An aspartate on a loop of the target sat at the heart of this site, held by a salt bridge and hydrogen bonds from an antibody's light chain. The target was the UPF0434 protein CMH98_17060 from Gammaproteobacteria, and the binder was an Fv. Every structure and ranking here came from prediction, with no affinity measured.

Target: MDKQLLSMLVCPLCKGKLKLDNEAGELLCTFDGLAYPLQDGVPVMLESEARRMSEEEKLAKAEQSAKPAASRD

Starting design: VH: QVQLVQSGAEVKKPGASVKVSCKASGYTLTYPAVHWVRQAPGQGLEWMGRINTYYGNTKYAPRLQDRVTMTRDTSTSTVYMELSSLRSEDTAVYYCARSDDNGQEYWGQGTTVTVSS VL: DVVMTQSPLSLPVTLGQPASISCKSSQSLLAPFGINLLNWFQQRPGQSPRRLIYWASNRASGVPDRFSGSGSGTDFTLKISRVEAEDVGVYYCMQSYTLPHTFGQGTRLEIK

The predicted pose of the binder on its target:
Amino acid sequence: MDKQLLSMLVCPLCKGKLKLDNEAGELLCTFDGLAYPLQDGVPVMLESEARRMSEEEKLAKAEQSAKPAASRD
Amino acid sequence: QVQLVQSGAEVKKPGASVKVSCKASGYTLTYPAVHWVRQAPGQGLEWMGRINTYYGNTKYAPRLQDRVTMTRDTSTSTVYMELSSLRSEDTAVYYCARSDDNGQEYWGQGTTVTVSS
Amino acid sequence: DVVMTQSPLSLPVTLGQPASISCKSSQSLLAPFGINLLNWFQQRPGQSPRRLIYWASNRASGVPDRFSGSGSGTDFTLKISRVEAEDVGVYYCMQSYTLPHTFGQGTRLEIK
């Protein structure tokens, strides 16, 4: 999946930017606490199939998102 | 080389349960979902469910939801599928399968479960 | 559940000739970025299934280029340009758009 195209995806509920967790195979909305699964590596963002994140996980993943990206891209 | 190795054949009576294991070996850059698919003799393929090995959460086919349980043991890279209240129609070969981000897929060798009434 | 319908169910083919298998889904399989979540599997006699095609038209690693997939939305086709003896087996389409994943009935390819 093209990283540039993935950066254009937004949560279907809140329209917030999603974070890719490639190891877990998920696109995370830390605002709504929803983890959308990738279906065969493709983002089919269906709320009914999303995993609900715990409050602890929401906070941990929100903190990761707030940290600055490494400048050595 | 990635391999999925399943547990051996089982013969069960109606009403019993069976637990099939699927162990990953070799290095893998794979998507965390492990799917279970079964095939009755002379029949097509039926998707049973999946487990996400990263978080352990599951989704099951509605037809089987009351009888199937999938678990994983991350320390041994093994997933399990347990089917309870067995019926003769559950006689099948049971496969585990896992894919990567690029569409490459790996299948276990299959586990034959025979339910004799 | 999404119903996947294959035709034909039996396909005798002369060695070296082309083969074509149709698969129709009860709903669109078109996902974001123009990707169709339709897969083709081959099952040789006595073997586990093997993915041939993903995303409707992409060949999996190690799959010969005589296999090709096409289609979009609800109508899909698998083609084998020149059938070889090793192609004997059953071919399944499968949708991975939504859960539960569902397979077509299978198409048995035989050399006549």

Binder residues carry HC (heavy chain) or LC (light chain), with sequential numbering along each. Unprefixed residues, like that aspartate, D40, are the target's. Each trial edited the incumbent, the best design so far.

## Trial 1: Both chains

HC A to F at position 33, HC S to R at position 99 and LC L to S at position 99 ranked better and became the incumbent. Both HC positions had lacked steady contacts; now the phenylalanine lay against P37 and the arginine formed a salt bridge with D40. The serine kept a backbone hydrogen bond to E49 and replaced leucine's packing with further hydrogen bonding, which suits a carboxylate. HC R50 also paired with E49. Any of the edits could have helped.

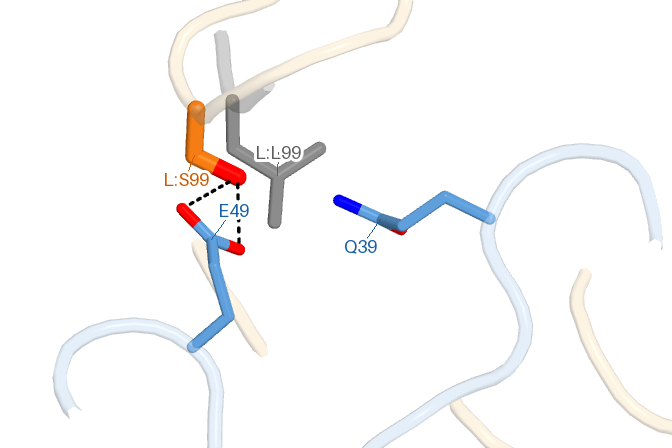
LC L to S at position 99 near Q39 and E49, with the old side chain gray, the new orange and target residues blue. Each close-up shows one of several predicted models, with close polar atoms joined by dashes; the text counts only contacts that most of the models share.

## Trial 2: CDR-H2 and CDR-L1

HC Y to H at position 54, LC F to D at position 33 and LC N to D at position 39 ranked far worse, yielding no reliable pose. The tyrosine had touched E23 and A24. Plausibly, one new carboxylate suited the phenylalanine's greasy patch (M1, L5, L9, P43) poorly, while the other repelled D40.

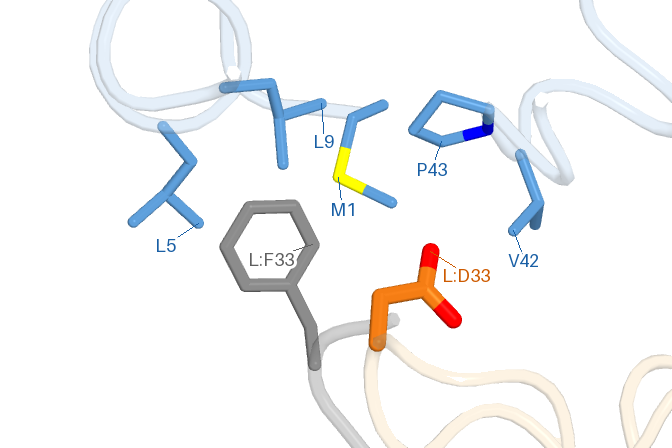
LC F to D at position 33, overlaid on the earlier pose near M1, L5 and L9.

## Trial 3: A CDR-L1 proline

Alone, LC P to V at position 32 ranked better and was kept. Proline had rested on P43, whereas valine reached L9. Its branched hydrocarbon probably fitted that leucine well enough to outweigh a lost contact between LC Y97 and V44.

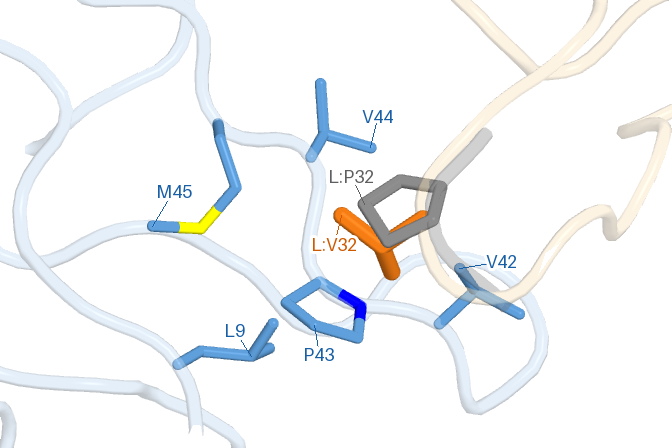
LC P to V at position 32, with L9 and P43.

## Trial 4: Two LC loops

The design ranked far worse with LC F to L at position 33 and LC S to N at position 99. Leucine still met M1, L5 and L9, and asparagine still hydrogen-bonded to E49, so the local contacts explained little. Elsewhere, HC R50 lost its salt bridge to E49 and LC Y97 left L46.

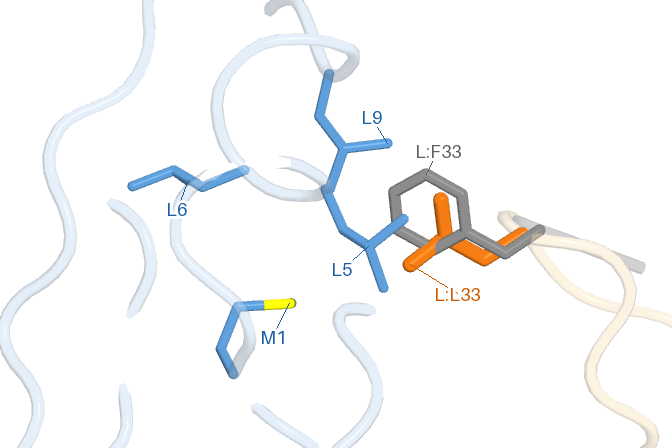
LC F to L at position 33, with M1, L5 and L9.

## Trial 5: Two rings and a valine

HC F to A at position 33, HC Y to N at position 55 and LC V to I at position 32 ranked far worse. The smaller HC residues gave up the phenylalanine's contacts with G25 and P37 and the tyrosine's with A24, E26 and R51. Isoleucine met P43 instead of L9. The pose shifted and HC Y31 and HC P32 lost their holds, suggesting that the rings had helped seat the chain.

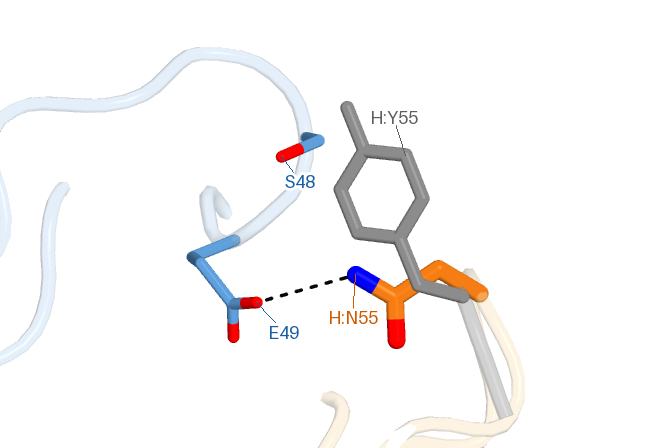
HC Y to N at position 55, with S48 and E49 and the old binder overlaid on the new pose.

## Trial 6: Position 33 in each chain

Combining HC F to W at position 33 with LC F to M at position 33 ranked worse. Tryptophan kept P37 and hydrogen-bonded to the backbone of G25 and L38, while methionine retained M1, L5 and L9. These contacts did not explain the drop.

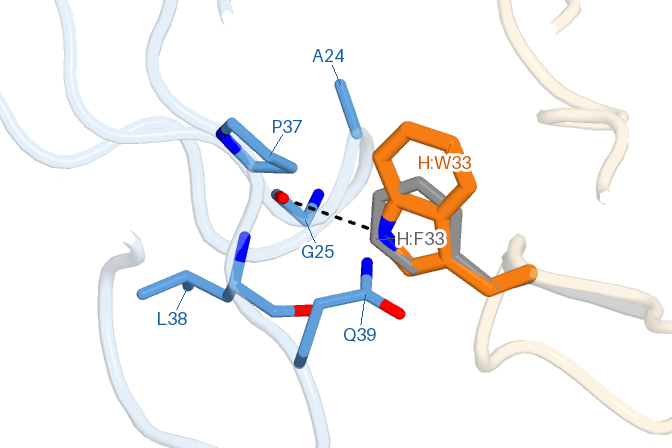
HC F to W at position 33, with G25, P37 and L38.

## Trial 7: CDR-H3 and CDR-L1

HC R to S at position 99, HC G to L at position 103 and LC V to P at position 32 ranked about the same, so the incumbent stayed. The arginine's salt bridge to D40 vanished and proline only grazed L9, but leucine gained contact with D40. Gains and losses may have cancelled.

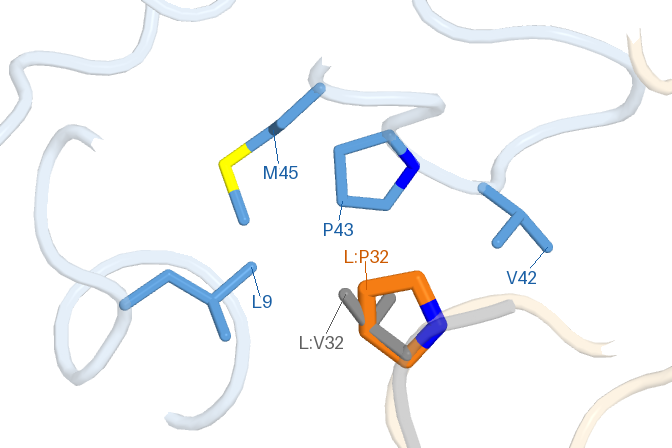
LC V to P at position 32, with L9, V42, P43 and M45.

## Trial 8: CDR-L1 and CDR-L3

The ranking held roughly steady after LC F to P at position 33 and LC H to Q at position 101. Proline let go of M1, L5 and L9, though LC V32 picked up M1 and V42, perhaps compensating. Glutamine, like histidine, only brushed Q39.

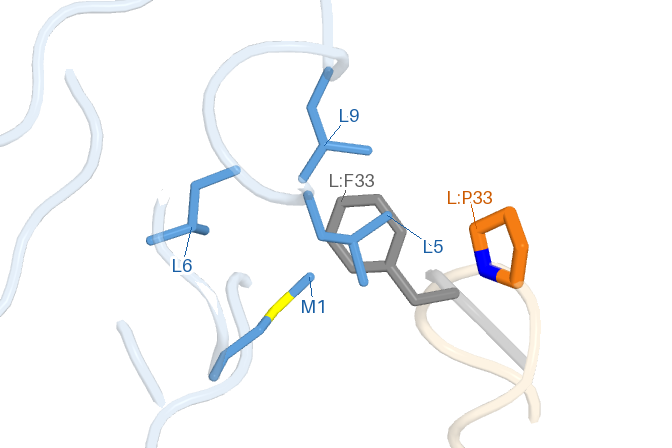
LC F to P at position 33, with M1, L5 and L9.

## Trial 9: Neighbours in CDR-H1

HC P to L at position 32, HC F to D at position 33 and LC L to A at position 37 ranked far worse. No dependable pose emerged. The old residues had covered A24, G25, P37 and V42, nonpolar surfaces that would probably not repay burying a charge.

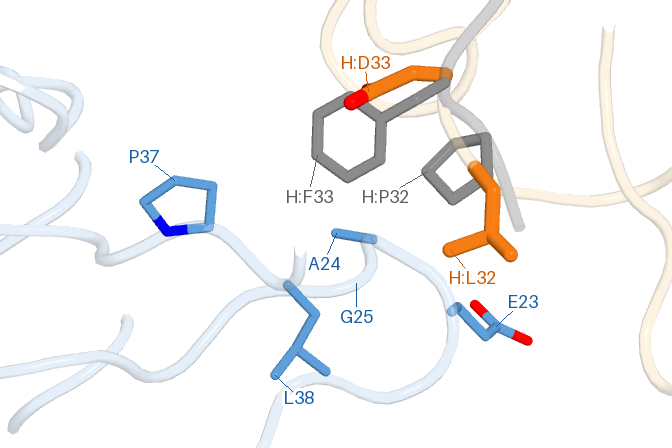
HC P to L at position 32 and F to D at position 33, with A24, G25 and P37.

## Trial 10: CDR-H1 and CDR-L1

Together, HC Y to N at position 31, LC A to F at position 31 and LC I to F at position 35 ranked far worse. Both new rings found hydrophobic partners, including M1. However, the tyrosine's hydrogen bond to the L38 backbone disappeared, as did those from LC W55 and LC S96 to D40. Added bulk may have disturbed this polar network.

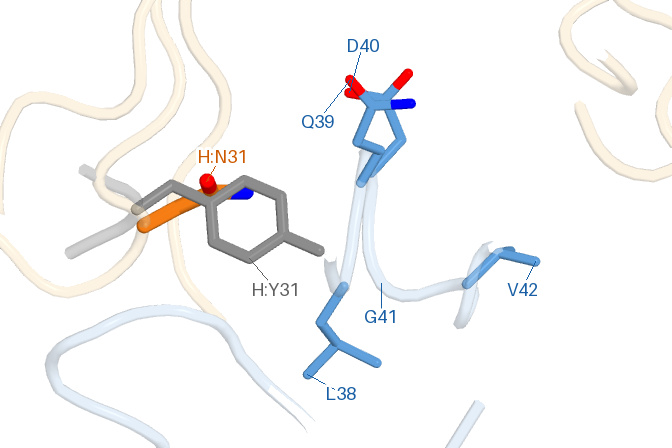
HC Y to N at position 31, with L38 and D40.

## Trial 11: A charge reversal

HC R to D at position 99 with LC I to T at position 35 ranked about level with the incumbent. A like charge replaced the salt bridge to D40, while threonine kept V42. New D40 contacts from LC L37 and LC N39 may have offset the repulsion.

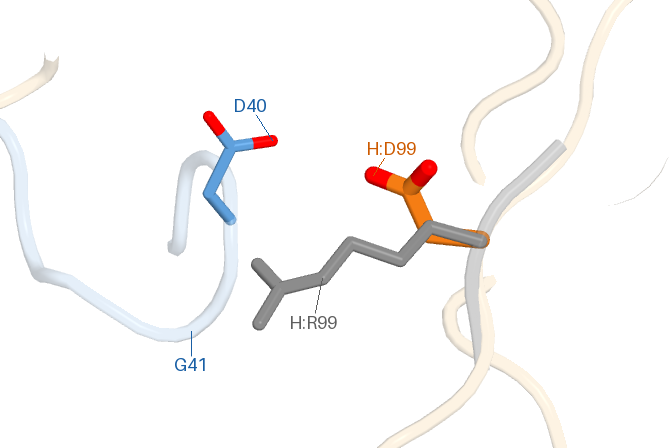
HC R to D at position 99, with D40 and G41.

## Trial 12: Adjacent tyrosines

HC Y to F at position 54 and HC Y to E at position 55 ranked far worse, leaving the pose uncertain. The tyrosines had covered E23, A24, E26 and R51. Trading a ring for an acid beside E26 seemed the likelier cause, though neither edit was tested alone.

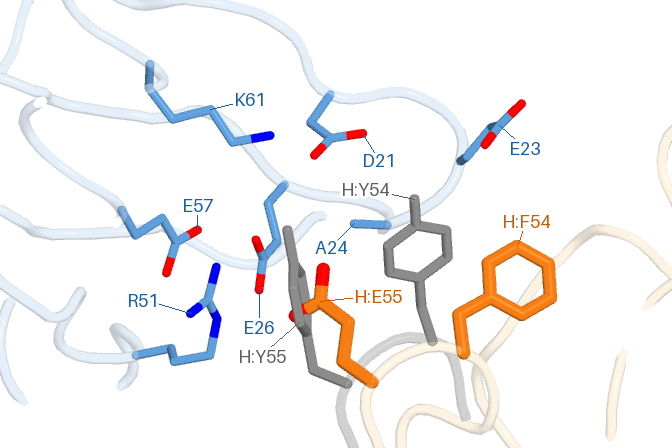
HC Y to F at position 54 and Y to E at position 55, overlaid on the earlier pose near E23, E26 and R51.

## Trial 13: A CDR-L3 serine

LC S to T at position 96 left the ranking essentially unchanged. Threonine preserved the hydroxyl and the hydrogen bond to D40. LC N39 gained a bond to D40, while HC R50 parted from E49.

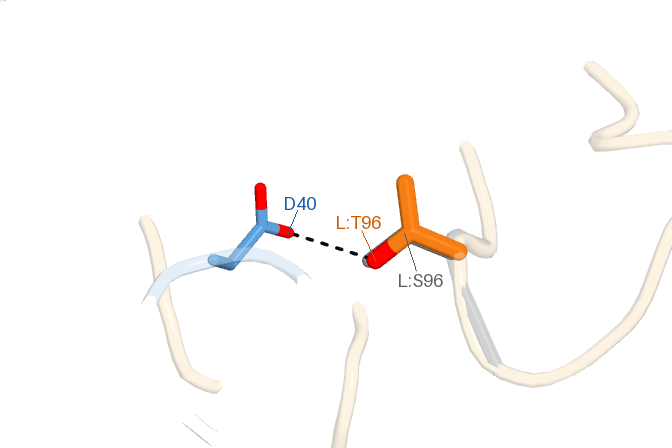
LC S to T at position 96, with D40.

## Trial 14: A CDR-H3 aspartate

HC D to S at position 101 ranked much the same. Neither residue steadily touched the target, which probably explained the indifference.

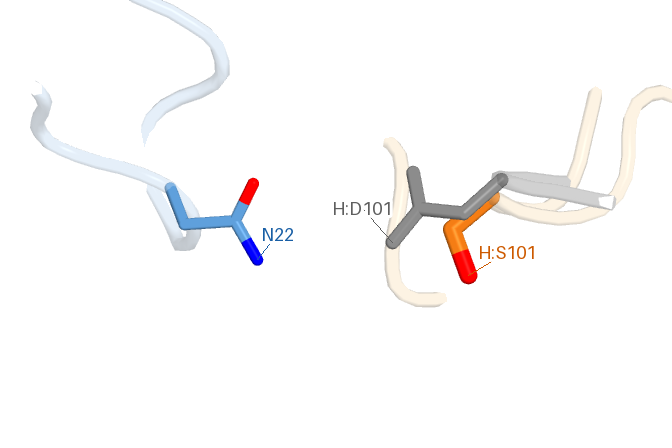
HC D to S at position 101, with N22.

## Trial 15: Three loops

The design ranked worse with HC F to E at position 33, HC Y to Q at position 55 and LC L to W at position 37. Glutamate scarcely reached P37, and glutamine kept A24 and R51 but lost E26. Tryptophan spread from V42 onto Q39 and D40, yet LC W55 lost its bond to the D40 backbone and HC P32 left A24 and G25. Weaker HC packing was again a plausible cost.

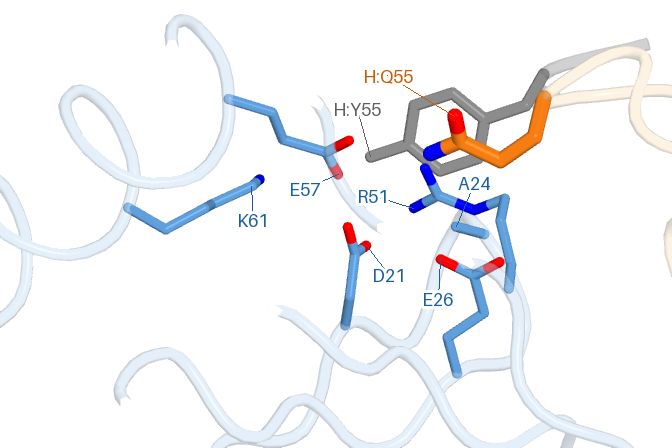
HC Y to Q at position 55, with A24, E26 and R51.

## Trial 16: A CDR-L1 isoleucine

LC I to A at position 35 ranked about even. Alanine still reached V42, suggesting that little bulk was needed there, although LC S96 lost its bond to D40 and HC R50 its pairing with E49.

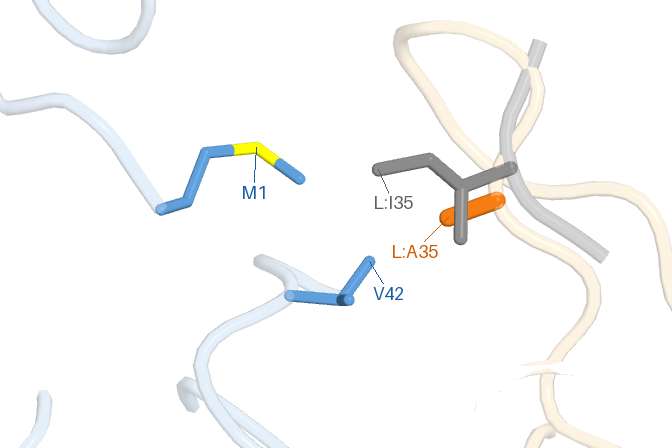
LC I to A at position 35, with M1 and V42.

## Trial 17: Prolines and an arginine

HC P to Y at position 32, HC R to S at position 99 and LC V to P at position 32 ranked far worse, with no trustworthy pose. The last two edits, at residues touching D40 and L9, had been tolerated in trial 7, albeit alongside HC L103. Suspicion therefore fell on tyrosine, perhaps too large for proline's place against A24 and G25.

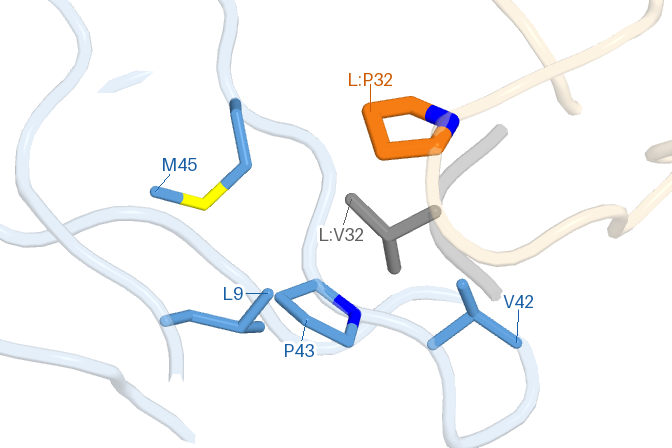
LC V to P at position 32, overlaid on the earlier pose near L9 and P43.

## Trial 18: CDR-H2 and CDR-H3

HC N to E at position 57 and HC G to L at position 103 ranked better, and both were kept. Glutamate retained asparagine's contact with the target's R51, possibly benefiting from its positive charge despite nearby E26. Leucine leaned on D40, where glycine had made no steady contact. LC Y97 regained V44 and HC R50 lost E49. Neither edit could be credited alone.

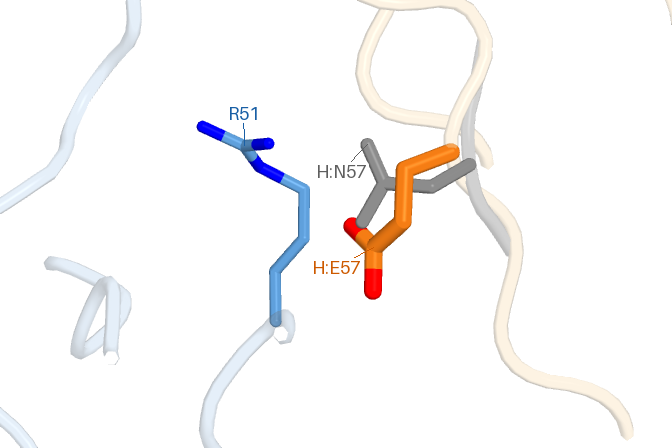
HC N to E at position 57, with the target's R51.

## What the predictions favored

Trial 18 gave the best design, which also carried the edits of trials 1 and 3. It ranked far better than the start, with a confidently predicted interface.

Final design: VH: QVQLVQSGAEVKKPGASVKVSCKASGYTLTYPFVHWVRQAPGQGLEWMGRINTYYGETKYAPRLQDRVTMTRDTSTSTVYMELSSLRSEDTAVYYCARRDDNLQEYWGQGTTVTVSS VL: DVVMTQSPLSLPVTLGQPASISCKSSQSLLAVFGINLLNWFQQRPGQSPRRLIYWASNRASGVPDRFSGSGSGTDFTLKISRVEAEDVGVYYCMQSYTSPHTFGQGTRLEIK

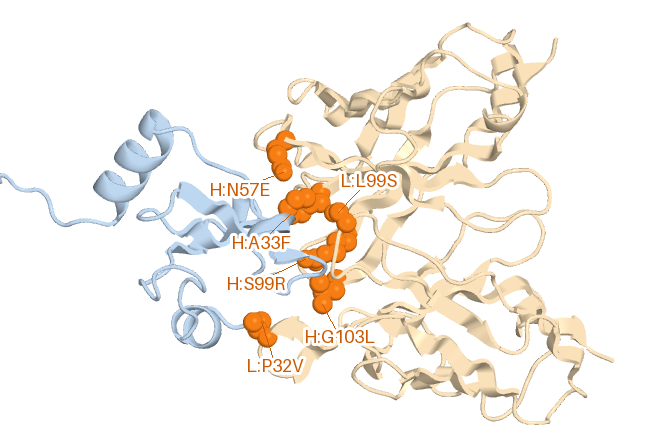
The final complex, with the target pale blue, the binder pale orange and side chains changed from the start as orange spheres.

The predictions favored polar partners around D40: a salt bridge from LC R51 and hydrogen bonds from LC W55, LC S96 and HC Y31, with HC L103 alongside. HC R99 ended up touching D40 without a salt bridge, and its charge appeared dispensable. At E49, the favored design offered the small, hydrogen-bonding LC S99.

Around that centre, they favored compact HC P32 against A24 and G25, phenylalanine at HC position 33 over P37, and tyrosine at HC position 55 across A24, E26 and R51, with HC E57 also against R51. Hydrophobic LC V32 beside L9 was the only gain traced to a single edit, while LC position 35 tolerated smaller residues.

They disfavored combinations that removed those HC rings, enlarged HC P32, crowded CDR-L1 with aromatics or put acids against nonpolar patches. Extra contacts alone did not ensure better predicted binding.